Mutating a nanobody against a DUF2531 family protein from Chitinibacter

The binder covered a patch of beta strands and neighbouring loops on a DUF2531 family protein from Chitinibacter, possibly one domain of it. Every structure here was computed, and every verdict on binding came from those models rather than from measurement.

Target sequence: MLISAALFLAVATIPSPTSERDQLRQSEHMYWRAINTQQIDLWMGKEEVWRLTVSPNCPAWPTGNLTLVTRKGHFKRQQSIVANASDSCRLMRIEPQPGSANHSLPTLKVLTVDVNSPKGNNKP

Starting nanobody: QVQLVESGGGLVQTGDSLRLSCAASGRTISSLSVGWFRQAPGKERELVAAILSNGDSAYYADFAKGRFTISRDNAKNMLYLRMSSLKPEDTAVYYCAATDSKSFYSDPSKLQYWGQGTQVTVSS

Predicted complex (target, then binder):
Amino acid sequence: MLISAALFLAVATIPSPTSERDQLRQSEHMYWRAINTQQIDLWMGKEEVWRLTVSPNCPAWPTGNLTLVTRKGHFKRQQSIVANASDSCRLMRIEPQPGSANHSLPTLKVLTVDVNSPKGNNKP
Amino acid sequence: QVQLVESGGGLVQTGDSLRLSCAASGRTISSLSVGWFRQAPGKERELVAAILSNGDSAYYADFAKGRFTISRDNAKNMLYLRMSSLKPEDTAVYYCAATDSKSFYSDPSKLQYWGQGTQVTVSS
């Protein structure tokens, strides 16, 4: 009596840790630091830091607080997120930056204007 | 808690300039994110411009870029909208709006404080 070895197909849905996202939900209190002309680090809390990369033709980062544009409460890849920048200035990458969590929280704030709100409001 | 009162609307001709004012009371305007909306007959209320609590960051809708300037005077507790190169399609009721949130919203239902509106009519 021989029992053939069964091929065990372990369908393990291993979580694929992606360093990137297509969108990032904004937080009530956000802070930022410039990394270079195309990148900032965005603090969503003391230990939650994201690196945002924009296309090459964006304006220089300000020296003060930063105004960004969200849509339905999110920063979205392939969309313009820098206020008053041209449409060719786009968010290209969103990736976690856990190493920056060892720093003090930056003092410069991110402020947002959220656009693309759902229709149907009746307020004056 | 917060009251907003617009003034400065009226009848003007195509190409004219006009400055709208919004007097705030109850809170200092520097502690708020504030902006202007407009509503043309038969249309939804739409964001024109916003200036966030830091005073240095502004957002403009596409139709306003290059023609309209939002500003505030913290000493007088006033918000302004200077409109230049006015067109008949700028005819609307203009509203001052504000929120305690660091985000400003194009969705009017998310804003806490509203003025009564001031009519701007641009004749050809």

Numbering runs sequentially along each chain, with no antibody scheme. In the starting model, the binder's CDR3 paired backbone to backbone with target T112 and D114, while L52 and Y59 of its CDR2 lay on a largely hydrophobic strand face. Each step mutated the best design so far, the incumbent, and was compared with it.

Step 1 made N54T in CDR2 and S103P, D107N and L111V in CDR3. N54 had grazed target N65 and L111, S103 had hydrogen-bonded to target Q26 and T112, D107 had met target S117, and binder L111 had no steady partner. Grafting these onto the incumbent left its predicted grip about unchanged, and they were dropped. The pose shifted, with P103 against target T112 and D114 and the T54 backbone bonded to target N65, so gains may have offset losses.

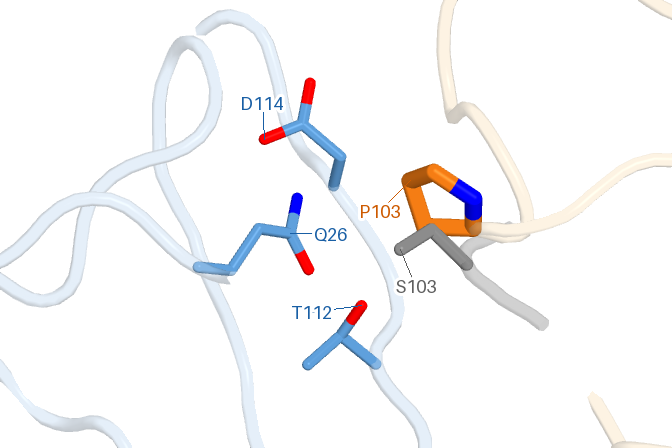
S103P beside target Q26, T112 and D114, with the old side chain gray, the new one orange and target residues blue. In every panel, a dashed line is a polar contact in that particular model; only those that persist from model to model count as bonds in the text.

Step 2 combined S53N, S103E and F104L. S53 had brushed target L111, S103 had bonded to target Q26 and T112, and F104 had supplied the backbone pairing. With these, the binder was predicted to bind far less avidly. No reliable pose emerged, so the cause stayed unclear.

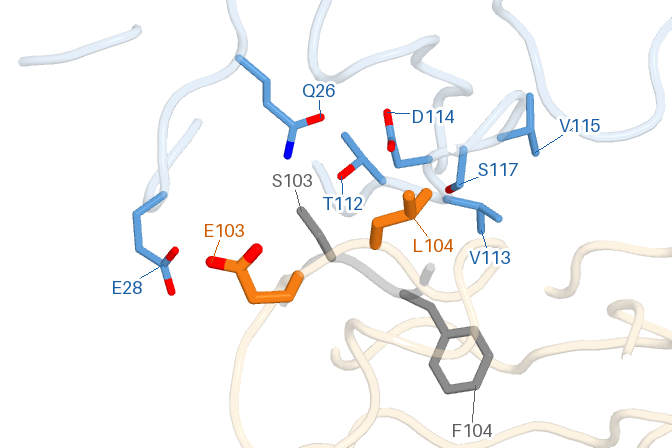
F104L and S103E laid onto the earlier pose, near target Q26, T112 and D114.

Step 3 was K102D alone, in CDR3. The lysine had hydrogen-bonded to target H29 and leaned on target L111, close to the like charge of target K109. The variant showed better predicted binding and became the incumbent. Aspartate kept both contacts, formed a salt bridge with target K109 and added a backbone pairing with target T112. Turning repulsion into attraction probably helped.

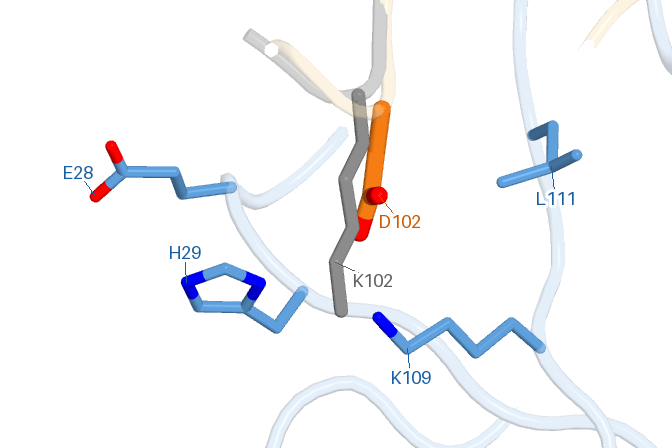
K102D with target H29, K109 and L111.

Step 4 brought N54S, S101G, D102R and K110R. N54 had rested on target N65 and D102 had held the salt bridge, while the other two had no lasting contacts. Given these, the binder was expected to bind about the same, so the incumbent stayed. R102 faced the like charge of target K109 but reached target Y31 and the M30 backbone, which may have compensated.

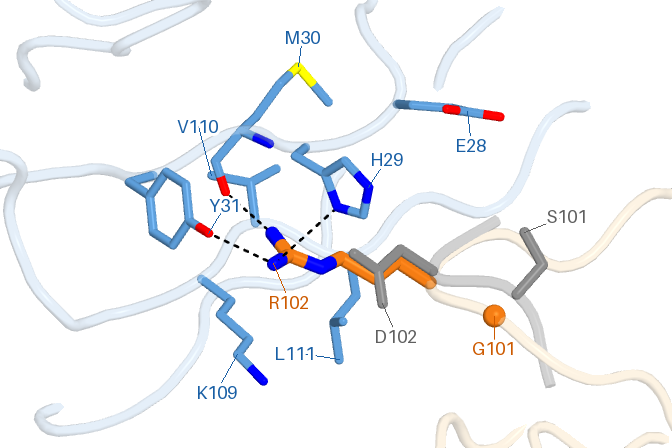
D102R and S101G near target H29, M30, Y31 and K109.

Step 5 tried G55I, S103A, F104Y and S106D. G55 had been free of contacts, S103 had bonded to target Q26 and T112, and the backbones of F104 and S106 had paired with the target strand. Adding these greatly loosened the predicted grip. The complex could not be modelled confidently, though disturbing three residues along the paired strand was a plausible cause.

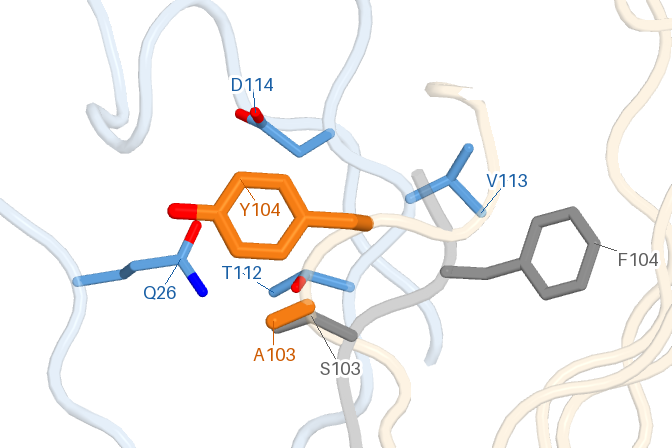
F104Y and S103A laid onto the earlier pose, near target Q26, T112 and D114.

Step 6 made N54T, G55R, Y59S and D102K. N54 had touched target N65, G55 nothing steadily, Y59 target V69, V113 and V115, and D102 had bridged to target K109. With these, the binder was expected to bind much less avidly. No dependable pose was found. Removing an aromatic ring and reversing a charge could both have hurt.

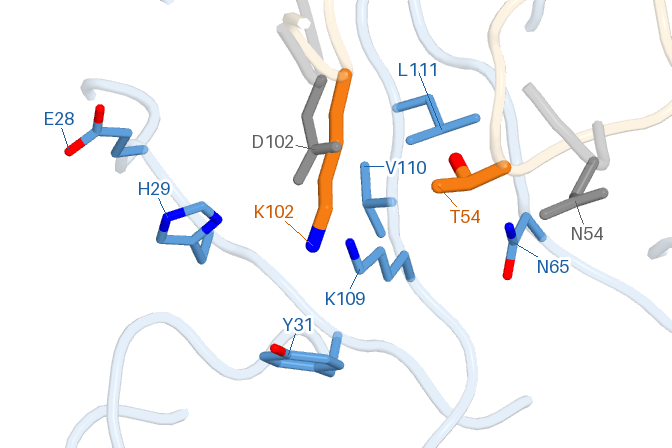
D102K and N54T laid onto the earlier pose, near target H29, N65 and K109.

Step 7 combined D56N, Y59D and S106G. D56 had no regular partner, Y59 had covered the three target valines, and S106 had bonded to the backbone at target D114 and N116. This variant showed far poorer predicted binding. Its placement was uncertain, but a carboxylate would suit those valines badly, and glycine could have loosened the strand.

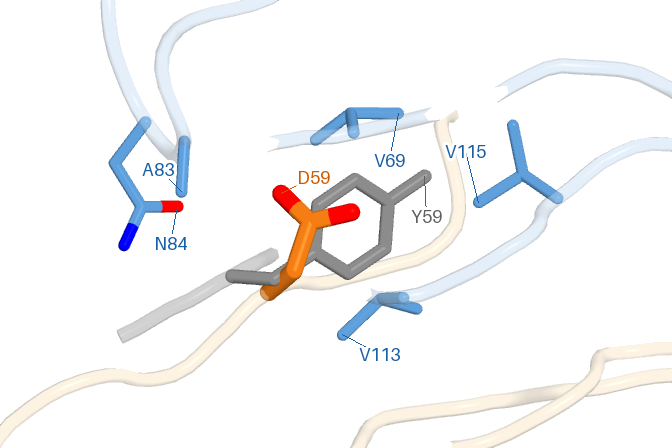
Y59D with target V69, V113 and V115.

Step 8 was A58T, at a CDR2 residue that had only skimmed target A83 and N84. Given threonine, the binder was predicted to bind worse. The T58 backbone bonded to target N84, but the pose moved, separating L52 from target T112 and breaking the D102 bond to target H29. The branched side chain may have been too bulky there.

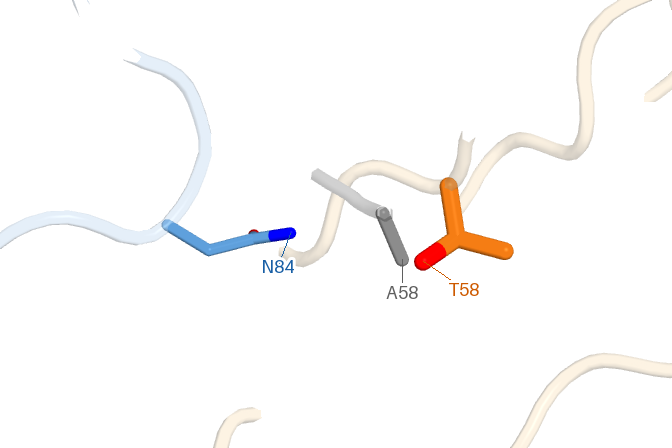
A58T beside target N84.

Step 9 introduced N54S, G55T and D107N. N54 had lain against target N65, G55 had touched nothing steadily, and D107 had grazed target N116. Grafting them on improved the predicted grip, making this the incumbent. T55 took over the packing on target N65, N107 bonded to the backbone of target P118, and S106 to that of target S117. The gain could have come from either loop.

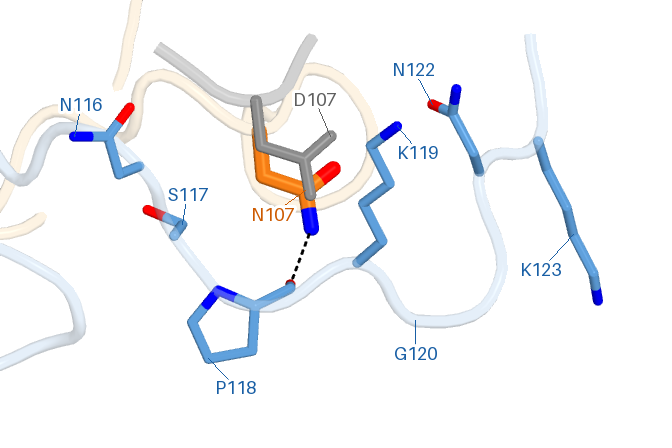
D107N near target N116, S117, P118 and K119.

Step 10 made L52I, D102R, Y105W and S109T. L52 had sat on target T67, L111, T112 and V113, D102 had bridged to target K109, Y105 had lain on target D114, and S109 had brushed the target's tail. With these, the binder was predicted to bind far less avidly. I52 lost target T112 and R102 lost the salt bridge, while W105 added target G73. Since R102 had been tolerated in step 4, charge alone was an unconvincing explanation.

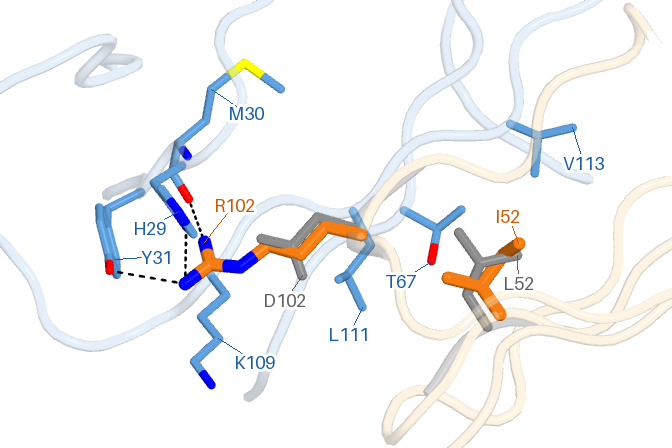
D102R and L52I with target H29, Y31, T67, K109 and V113.

Step 11 was T55S, removing a methyl group from the residue packed on target N65. The variant showed poorer predicted binding. Serine hydrogen-bonded to target T67 instead, which apparently did not repay the lost packing in this version of the loop.

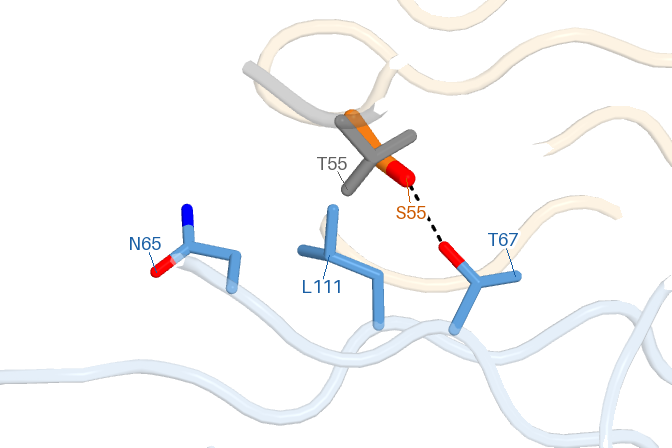
T55S with target N65, T67 and L111.

Step 12 replaced the same threonine on target N65 with an aromatic, T55Y. Given tyrosine, the binder was expected to bind much worse. The ring found no steady contact, suggesting that it was too large to settle there.

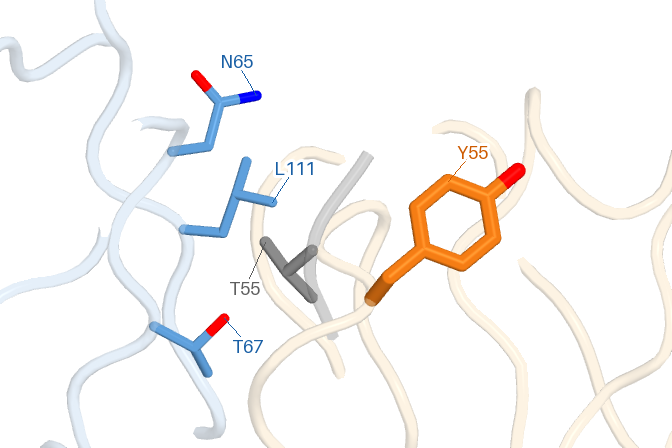
T55Y with target N65, T67 and L111.

Step 13 combined A50S, D102Y and S109P. A50 had grazed target V113, D102 had engaged target H29, K109, L111 and T112, and S109 had brushed target N121 and K123. Putting these on the incumbent sharply weakened its predicted grip. Without a trustworthy pose, the missing salt bridge and a proline stiffening CDR3 remained only suspects.

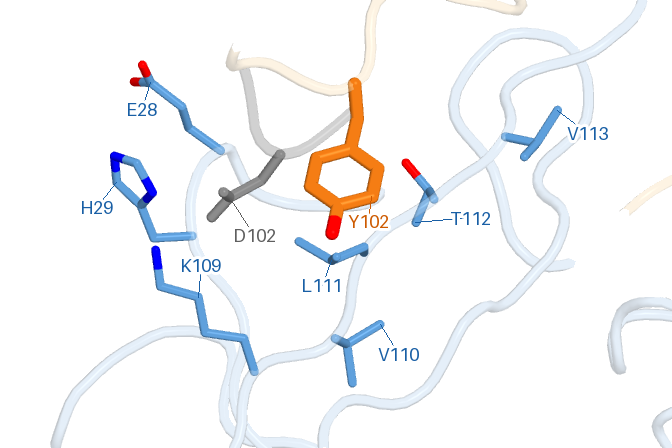
D102Y laid onto the earlier pose, near target H29, K109 and L111.

Step 14 tried A50R, S54N, D102G and S103N. A50 and S54 had lightly touched target V113 and N65 respectively, while D102 and S103 had bonded to target H29, K109, Q26 and T112. With these, the binder was modelled as binding far less avidly. No convincing pose formed, perhaps because two polar anchors changed while a long, charged arginine arrived beside a valine.

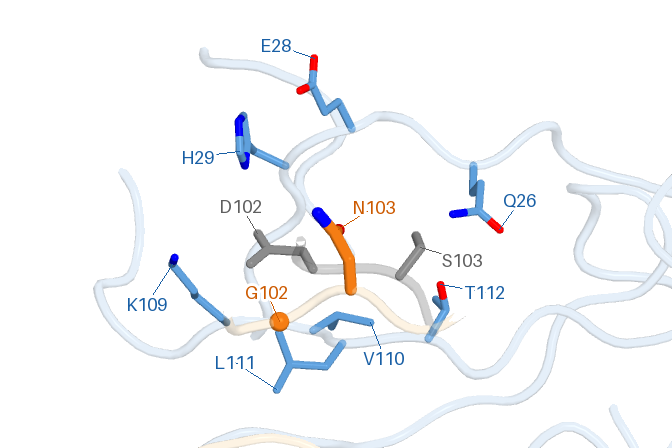
D102G and S103N laid onto the earlier pose, near target Q26, H29, K109 and T112.

Step 15 made S54N, T55S, S57N and S106E. S54 had grazed target N65, T55 had packed on it, S57 had skimmed target T67, and S106 had bonded to the backbone at target D114, N116 and S117. The variant showed better predicted binding and became the incumbent. S53, N54 and S55 all bonded to target N65, N57 bonded to target T67 and A83, and E106 packed on target V115 while still pairing with target D114. T55S had hurt alone, so its value probably depended on its neighbours, though no single mutation could be credited.

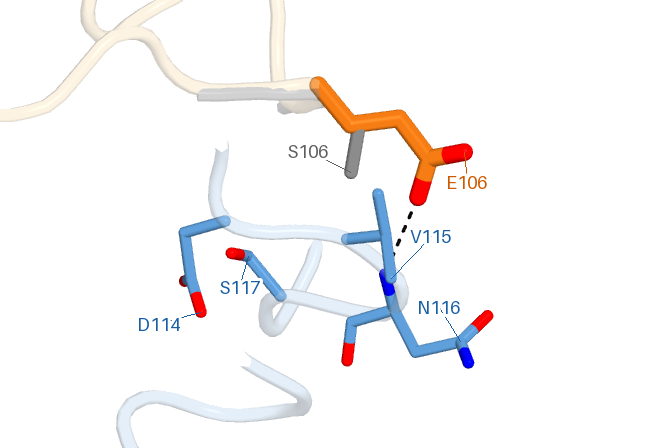
S106E along target D114, V115, N116 and S117.

Step 16 was N54V, at the residue now paired backbone to backbone with target N65. Given valine, the binder was predicted to bind far worse. That pairing vanished, as did the S53 bond to the same target residue. Branching next to the backbone may have disfavoured the loop shape both needed.

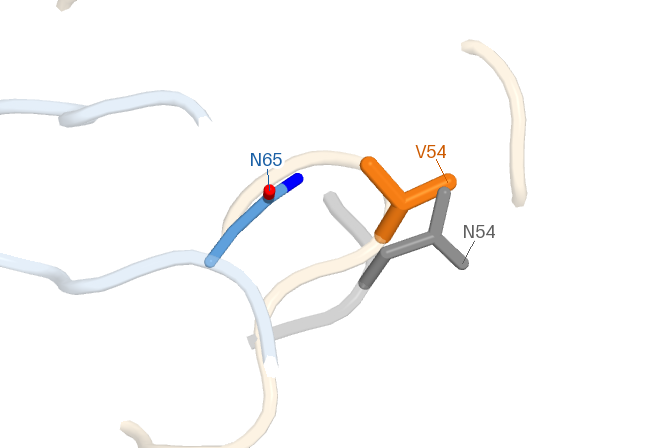
N54V beside target N65.

Step 17 tried N54W at that same pairing with target N65. Grafting it on left the predicted grip about the same, and asparagine stayed. Tryptophan, large but unbranched at its beta carbon, preserved the pairing, suggesting that backbone shape mattered more than side-chain size.

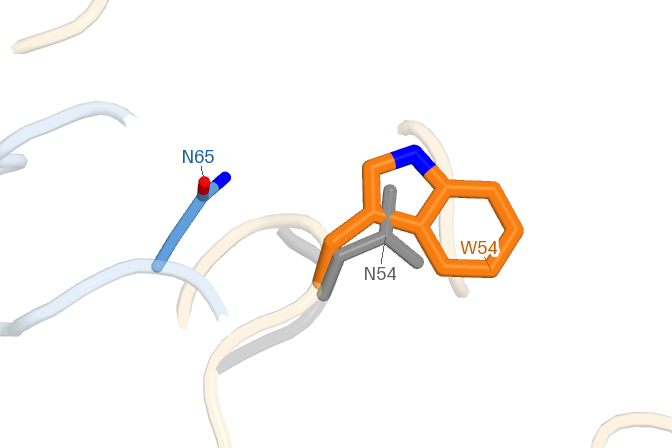
N54W beside target N65.

Step 18 was Y59L, replacing the ring on target V69, V113 and V115. With leucine, the binder was predicted to bind much less avidly. L59 reached only target A83 and V113, the pose shifted, and S53 and N54 lost their bonds to target N65. Hydrophobicity alone seemed insufficient without the ring's breadth.

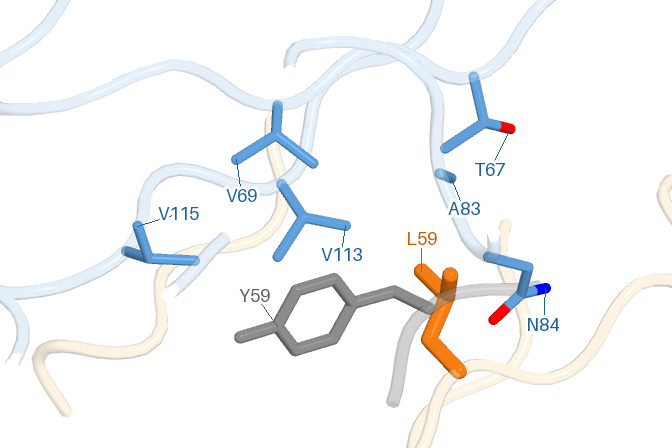
Y59L with target V69, A83, V113 and V115.

The best design was the one from step 15, carrying G55S, S57N, K102D, S106E and D107N relative to the start. Its modelled interface was confident and its predicted binding far better than the original's.

Final nanobody: QVQLVESGGGLVQTGDSLRLSCAASGRTISSLSVGWFRQAPGKERELVAAILSNSDNAYYADFAKGRFTISRDNAKNMLYLRMSSLKPEDTAVYYCAATDSDSFYENPSKLQYWGQGTQVTVSS

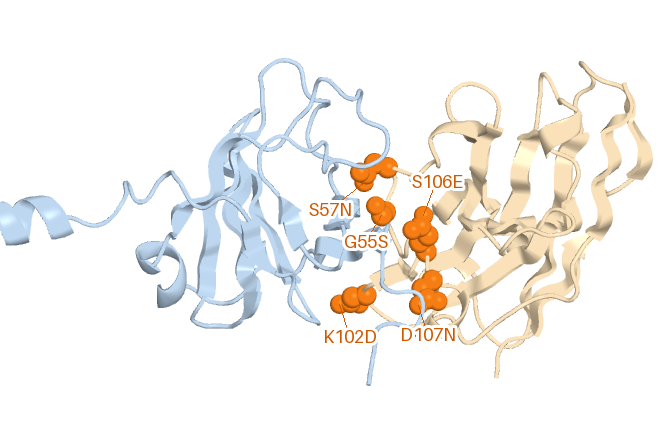
The final complex, with the target pale blue, the binder pale orange and side chains that differ from the start as orange spheres.

Overall, the predictions favored a binder whose CDR3 backbone at 102, 104 and 106 paired with target T112 and D114. They favored aspartate over lysine at 102, opposite target K109, although arginine was tolerated in one combination. The hydrophobic face was best served by tyrosine at 59 across target V69, V113 and V115, with L52 alongside. Around target N65 and T67, the models preferred a small hydroxyl side chain at 55, with asparagine at 57 in the best combination. Once the backbone at 54 paired with target N65, asparagine or tryptophan suited that position. The things to avoid were valine at 54, an aromatic at 55, threonine at 58 and anything tried in place of the ring at 59.